Nanobody designs against a nuclear transport factor 2 family protein

Target, from Deinococci: MTNFEIIQAIYQRFGQGDIPGVIALLDPNIDWVWYGPEAIPWAGMHKGTDAMMKFFMAIGQNVSVEAYEPREFLPGENGIVTVLGWQRVRVNATGKAWETNWAHIWTIKNGLITRAREYYDTVPVLEAFQG

Starting nanobody: EVQLQASGGGLVQAGGSLRLSCAASGSTISDLVVAWYRQSPGKERELVAKSFVTYKDYADSVKGRFTISNDAAKNTVDLQMNSLKPEDTAVYYCNAISLRDWFFGNLGNGVWGQGTQVTVSS

Predicted structure:
Amino acid sequence: MTNFEIIQAIYQRFGQGDIPGVIALLDPNIDWVWYGPEAIPWAGMHKGTDAMMKFFMAIGQNVSVEAYEPREFLPGENGIVTVLGWQRVRVNATGKAWETNWAHIWTIKNGLITRAREYYDTVPVLEAFQG
Amino acid sequence: EVQLQASGGGLVQAGGSLRLSCAASGSTISDLVVAWYRQSPGKERELVAKSFVTYKDYADSVKGRFTISNDAAKNTVDLQMNSLKPEDTAVYYCNAISLRDWFFGNLGNGVWGQGTQVTVSS
Repeated sequence: MTNFEIIQAIYQRFGQGDIPGVIALLDPNIDWVWYGPEAIPWAGMHKGTDAMMKFFMAIGQNVSVEAYEPREFLPGENGIVTVLGWQRVRVNATGKAWETNWAHIWTIKNGLITRAREYYDTVPVLEAFQG
Repeated sequence: EVQLQASGGGLVQAGGSLRLSCAASGSTISDLVVAWYRQSPGKERELVAKSFVTYKDYADSVKGRFTISNDAAKNTVDLQMNSLKPEDTAVYYCNAISLRDWFFGNLGNGVWGQGTQVTVSS
């Protein structure tokens, strides 16, 4: 698979709930950051596939994804692909939803994703967690 | 249609061990998020352990004593309970939901097995 096809695949597999398939696209030493405050259960640094399982578990445990739309795929140099998208997500405990545009920056080396950086407007996320 | 059957309960002395089994039919356990809960008389049902793909998570009260494991050949999710205490006395239930329903908002599609009684005498 090309780098572009790998990035298309991670979104498709996540959208199907195929977490083993998502993990299979990652380097075993994946360096993944979700930028946000600690009040968001899955925010912060996640290194390695064991941490990624915990990351996805924290998401599934706390929220329900109602819409998830990768919109613009922007291939760059040096194995970097930027994706711009949008999502609507509901917090299970509060019943409140948030919507945000997002940016994901992916680095692919030797057919595996080695680095991920996720950027969001975290204010609506924090407001949705408030009861 | 996914169905679950919990088994392996019984009477055991404090400090003893039991192994519970949650057998799934209608789906493979690799497609499911499976959890063990317990309920003591007069108390709310509480999470004990959860199996999410290869990741296992535990309630603080059971860490180091209980181990959740998957058996793909038997299509079961097992709970090994060691160093049992009288406080572990409860009806134990397993729960399952597909990975897709868990992430994408169909939480009402989760299913519960019948409970299995664990009694730990002092």

The site spans two helical stretches of the target, around F14 to I23 and D50 to Q61, with the strand V63 to V65 and loop residue N92 alongside. The binder meets it through CDR2 and CDR3. Numbering is sequential along each chain, without an antibody scheme. All structures and outcomes here are model predictions, untested by experiment. The baseline is the best design so far.

Mutant 1. The binder replacements are F to Y at position 52, Y to I at 55 and L to P at 99. F52 lies against target I19, M53, F56 and M57, Y55 against target M53, K54 and M57, and L99 grazes target G17 and P20. Predicted affinity decreases sharply relative to the baseline. No reliable pose emerges, and the loss cannot be assigned to one replacement.

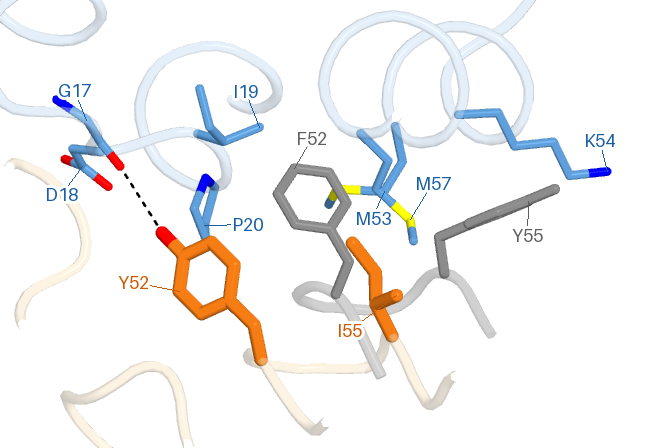
F to Y at 52 and Y to I at 55 near target I19, M53 and M57, with old side chains gray, new ones orange and target residues blue. Throughout, dashed lines are the polar contacts of just the one model drawn; the discussion ignores those that don't recur across predictions.

Mutant 2. The replacements are Y to F at position 55, F to L at 104 and G to L at 105. Y55 rests on the target's M53 to M57 stretch, F104 covers target F14, G15 and V65, and G105 brushes target S64. This mutant's modelled engagement likely fades greatly. Its placement is uncertain, though lost aromatic surface or crowding at the former glycine could contribute.

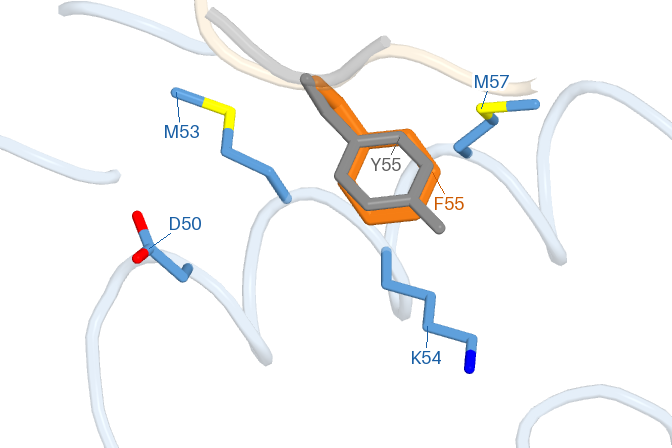
Y to F at 55 beside target M53, K54 and M57, overlaid on the baseline pose.

Mutant 3. Y goes to A at position 55, F to D at 103 and L to Q at 107. Besides the Y55 contacts, this involves F103, which nestles among target F14, I19, F56, I59 and G60, and L107, which touches target N92. With these replacements, predicted binding goes far down. No dependable pose results. Burying a charge in the nonpolar pocket is one plausible cost.

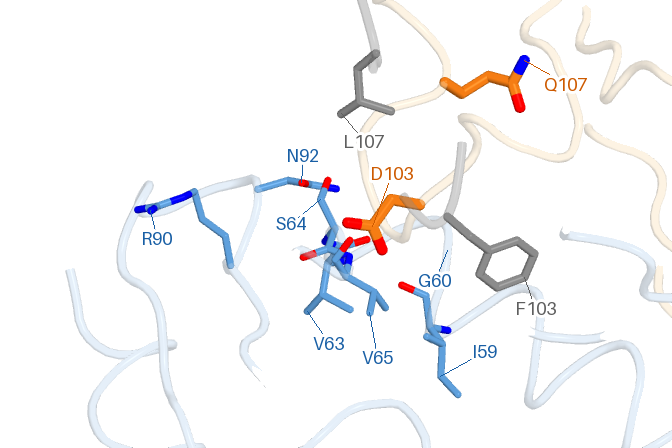
F to D at 103 and L to Q at 107 near target I59, V65 and N92, overlaid on the baseline pose.

Mutant 4. The only replacement is F to Y at position 52, the ring against target I19, M53, F56 and M57. Computed affinity decreases steeply, and the model cannot settle on a pose. The added hydroxyl probably finds neither room nor a polar partner here. This replacement could by itself account for mutant 1.

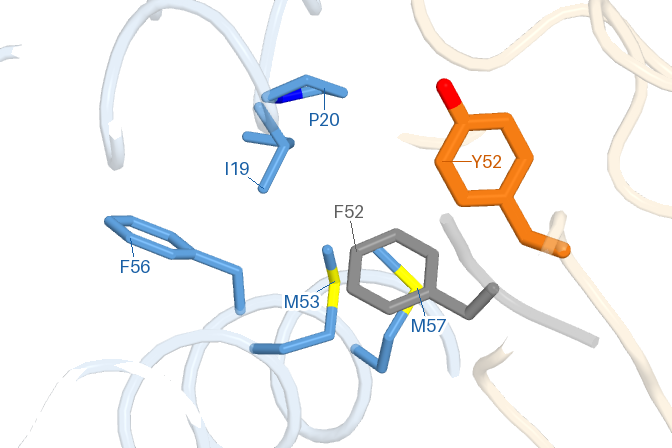
F to Y at 52 among target I19, M53, F56 and M57.

Mutant 5. T goes to H at position 54, W to N at 102 and F to S at 103. T54 skims target M53, F103 occupies its pocket, and W102 lies over target M57, G60 and Q61, hydrogen bonding to the G60 backbone. Modelled engagement likely fades severely. The pose is unresolved, perhaps because small polar residues cannot cover the surface the two rings did.

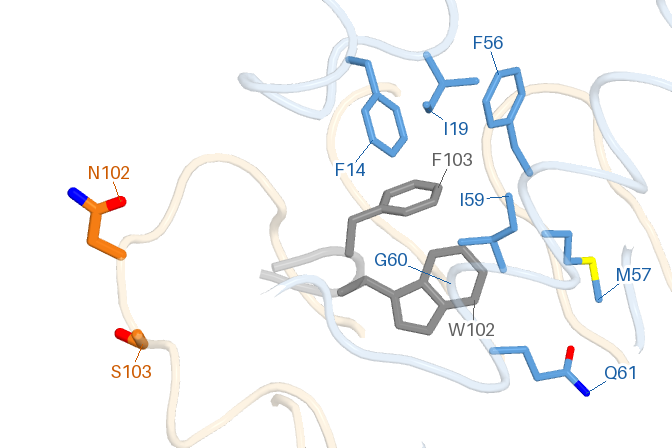
F to S at 103 and W to N at 102 near target F14, F56 and G60, overlaid on the baseline pose.

Mutant 6. The replacement is W to F at position 102, where the indole contacts target M57, G60 and Q61. Predicted binding goes up substantially, making this the baseline. F102 touches the same residues without the hydrogen bond, and binder K50 leaves target M57. The smaller ring may sit more easily against the helix, although the contacts alone do not explain the gain.

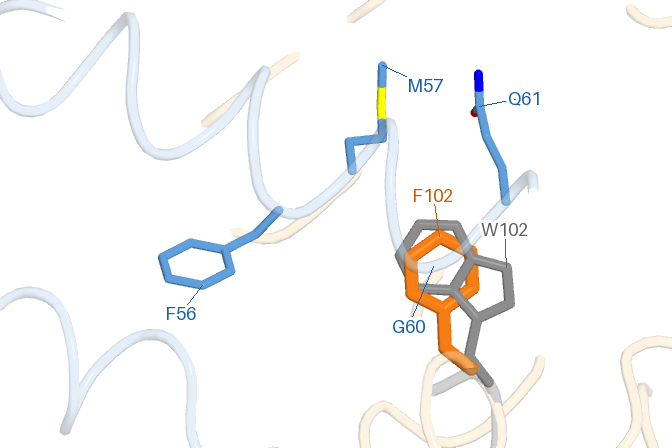
W to F at 102 beside target M57, G60 and Q61.

Mutant 7. D goes to N at position 31, V to L at 53 and R to Y at 100. D31 has no lasting target contact, V53 meets target I19, P20 and M53, and R100 leans on target Q16. Predicted affinity is roughly maintained, so the baseline stands. Each new side chain keeps its predecessor's contacts, or lack of them, suggesting tolerant positions.

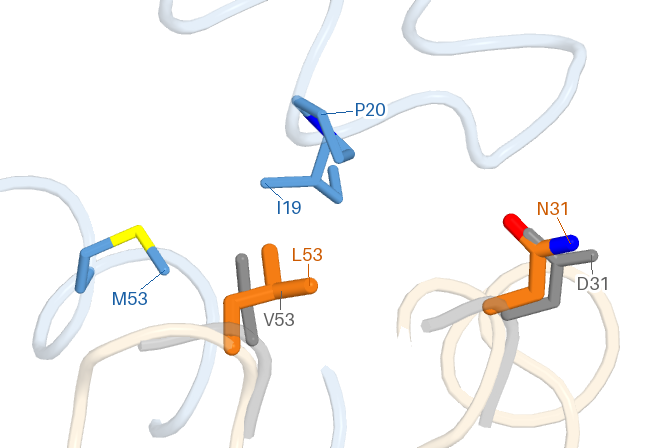
V to L at 53 and D to N at 31, with target I19, P20 and M53.

Mutant 8. The replacement is F to L at position 103, whose ring fills the pocket while its backbone hydrogen bonds to that of target V65. Modelled engagement likely fades. L103 keeps the backbone bond and target I19 but loses F14, F56, I59 and G60. With these neighbouring binder residues, leucine appears to underfill the pocket.

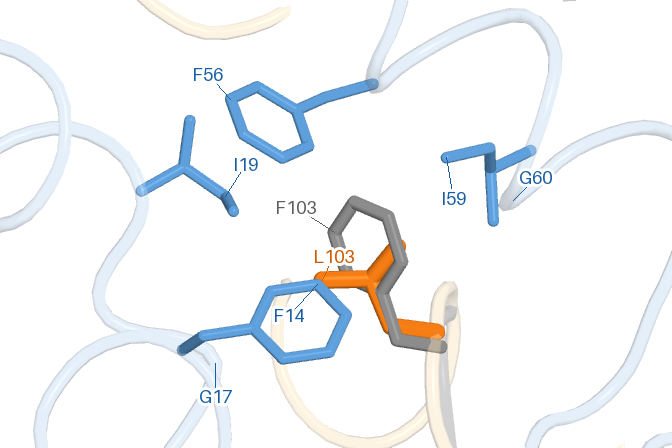
F to L at 103 among target F14, I19, F56 and I59.

Mutant 9. K goes to Y at position 50, Y to L at 55 and F to L at 104. K50 now hydrogen bonds to target Q61, Y55 rests on target M53, K54 and M57, and F104 covers target F14, G15 and V65. Computed binding goes down heavily. L55 keeps its partners, but Y50 trades the bond for contact with target M57, and L104 shifts to target Q16. Binder R100 and L107 also lose their packing. Uncovering the patch beneath 104 may matter, though no mutant isolates it.

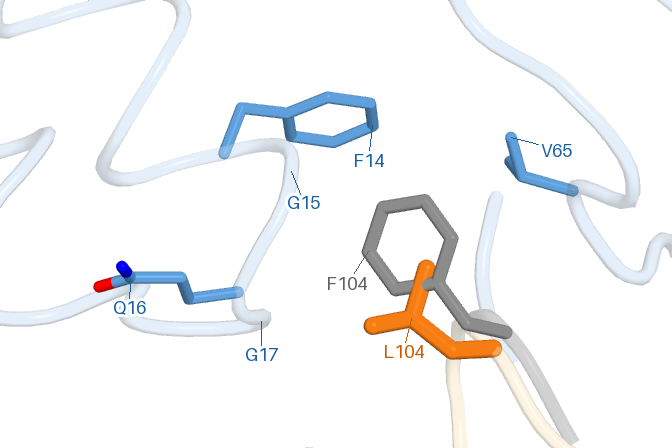
F to L at 104 near target F14, G15, Q16 and V65.

Mutant 10. D goes to M at position 31, V to L at 53 and D to E at 57. D31 lacks a steady partner, V53 meets target I19, P20 and M53, and D57 grazes target M57. Predicted affinity increases, and all three enter the baseline. M31 reaches target P20, L53 keeps the valine's partners, and E57 brushes target Q61. Binder K50 and L99 gain target M57 and I19 respectively, while R100 and L107 loosen from target Q16 and N92. Extra nonpolar cover around the proline may help, but the credit cannot be divided.

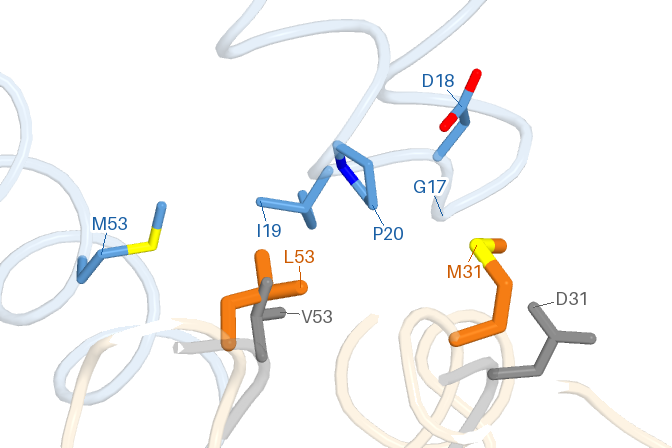
V to L at 53 and D to M at 31 around target I19, P20 and M53.

Mutant 11. The replacement is L to I at position 99, which rests on target I19. Modelled engagement likely fades. I99 retains that contact and binder V33 gains target M57, but M31 loses target P20 and F52 loses target F56. Branching nearer the backbone may nudge these neighbours out of place.

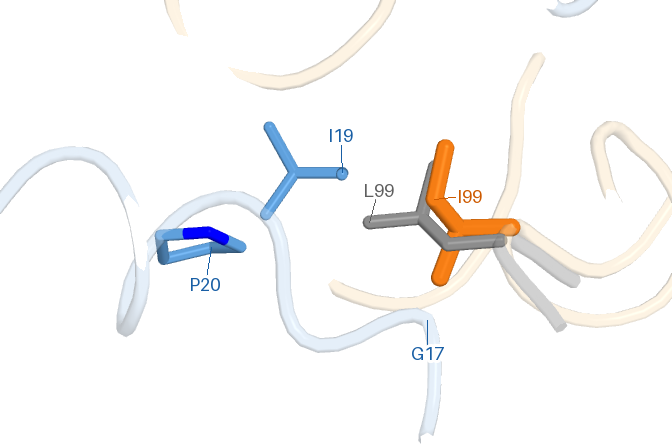
L to I at 99 beside target G17, I19 and P20.

Mutant 12. F goes to L at position 52, L to I at 99 and L to R at 107. F52 spans target I19, M53, F56 and M57, L99 meets target I19, and L107 skims target G60, Q61 and N92. Predicted binding goes far down. L52 holds only target M53 and M57, I99 moves to target G17, and R107 grazes target S64 and N92. Binder M31 loses target P20, and G105 loses its backbone hydrogen bond to target S64. Isoleucine, already unfavourable alone, probably contributes.

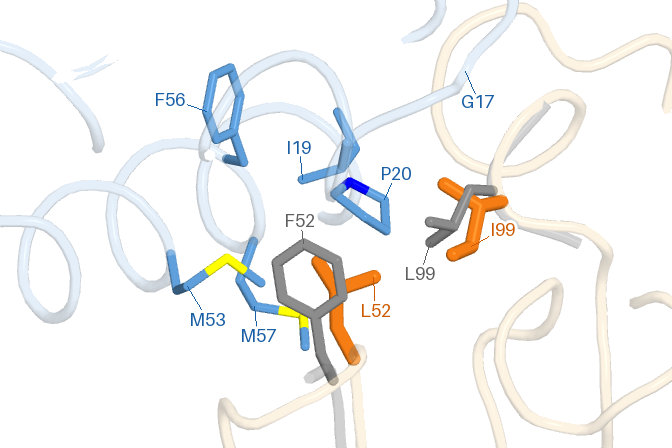
F to L at 52 and L to I at 99 near target G17, I19, M53 and M57.

Mutant 13. F goes to L at position 52, K to A at 56 and F to L at 103. Both rings contact target I19 and F56, among other residues, while K56 has no steady partner. Computed affinity increases, and this becomes the baseline. L52 keeps all the ring's partners, and L103 holds target F14, I19 and the V65 backbone bond. Binder V33 gains target M57, and L99 gains target P20. Leucine at 103 was unfavourable alone, so context matters: the smaller side chains may together let the loops settle closer.

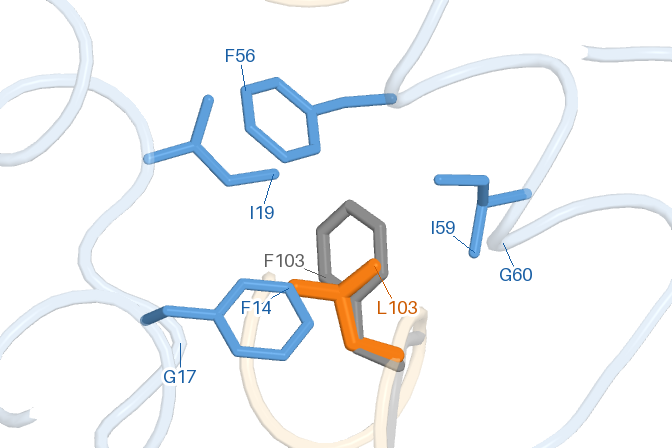
F to L at 103 with target F14, I19, F56 and I59.

Mutant 14. S goes to D at position 30, R to K at 100 and L to Y at 107. S30 skims target P20, R100 skims target Q16 and G17, and L107 rests on target Q61. Modelled engagement likely remains steady, leaving the baseline unchanged. D30 still only grazes, and K100 settles on target Q16. Y107 lies against target N92 and hydrogen bonds to it and to the G60 and V63 backbones. These bonds may merely replace ones to water.

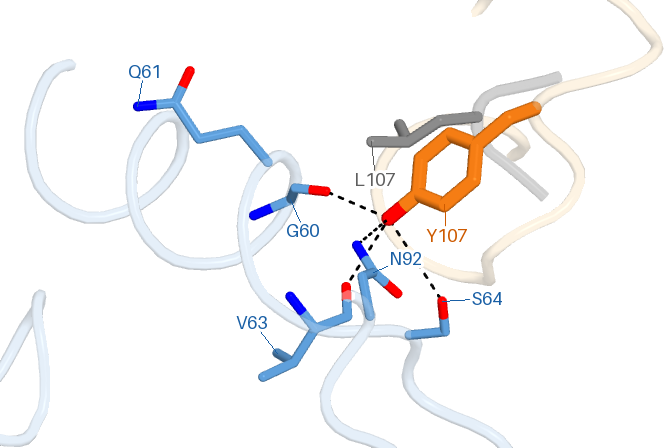
L to Y at 107 near target G60, Q61, V63 and N92.

Mutant 15. The replacement is S to T at position 30, at the fringe of target P20. Predicted binding stays about level, and the baseline is kept. T30 makes the same glancing contact, so its extra methyl probably buries little.

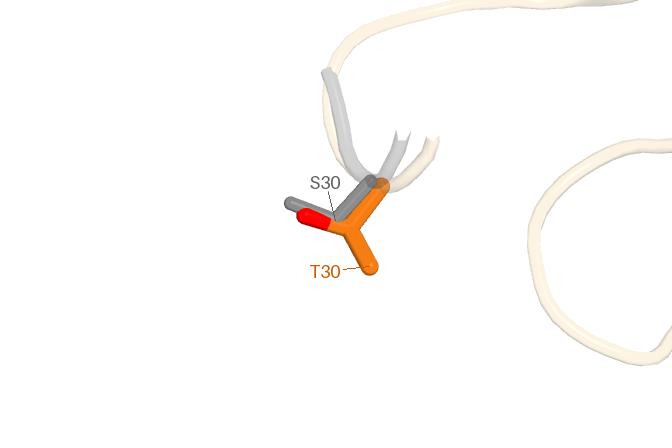
S to T at 30, with no target residue close enough to draw.

The best design is mutant 13, which also carries the replacements of mutants 6 and 10. It has a confidently modelled interface and is predicted to bind far better than the start.

Final nanobody: EVQLQASGGGLVQAGGSLRLSCAASGSTISMLVVAWYRQSPGKERELVAKSLLTYAEYADSVKGRFTISNDAAKNTVDLQMNSLKPEDTAVYYCNAISLRDFLFGNLGNGVWGQGTQVTVSS

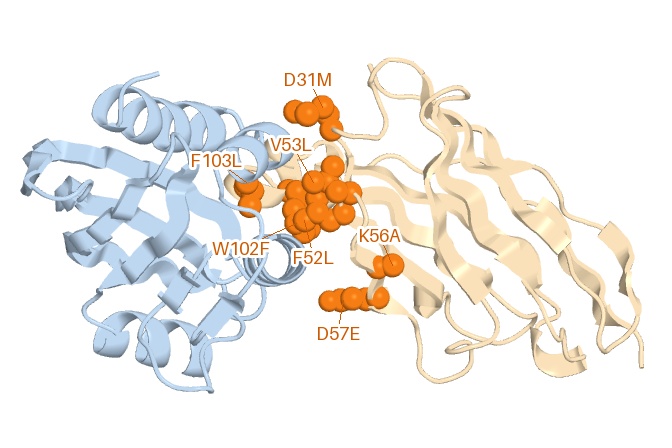
The final complex, with the target pale blue, the binder pale orange and side chains differing from the start as orange spheres.

For this target, the predictions favor close nonpolar packing around its F14, I19, P20, M53, F56 and M57. In the binder, they favor phenylalanine over tryptophan at 102, leucine over isoleucine at 99, and phenylalanine or leucine at 52 and 103, with the leucines scoring best together alongside A56. M31 and L53 cover target P20, and backbone hydrogen bonds from 103 and 105 tie CDR3 to the target strand. Y55, F104 and G105 are best retained, although they were only replaced in combinations.

The predictions argue against tyrosine at 52, leucine at 103 on its own and, less certainly, small polar or charged residues at 102 and 103. Positions 30 and 100 appear tolerant, and added hydrogen bonds at 107 bring no evident gain.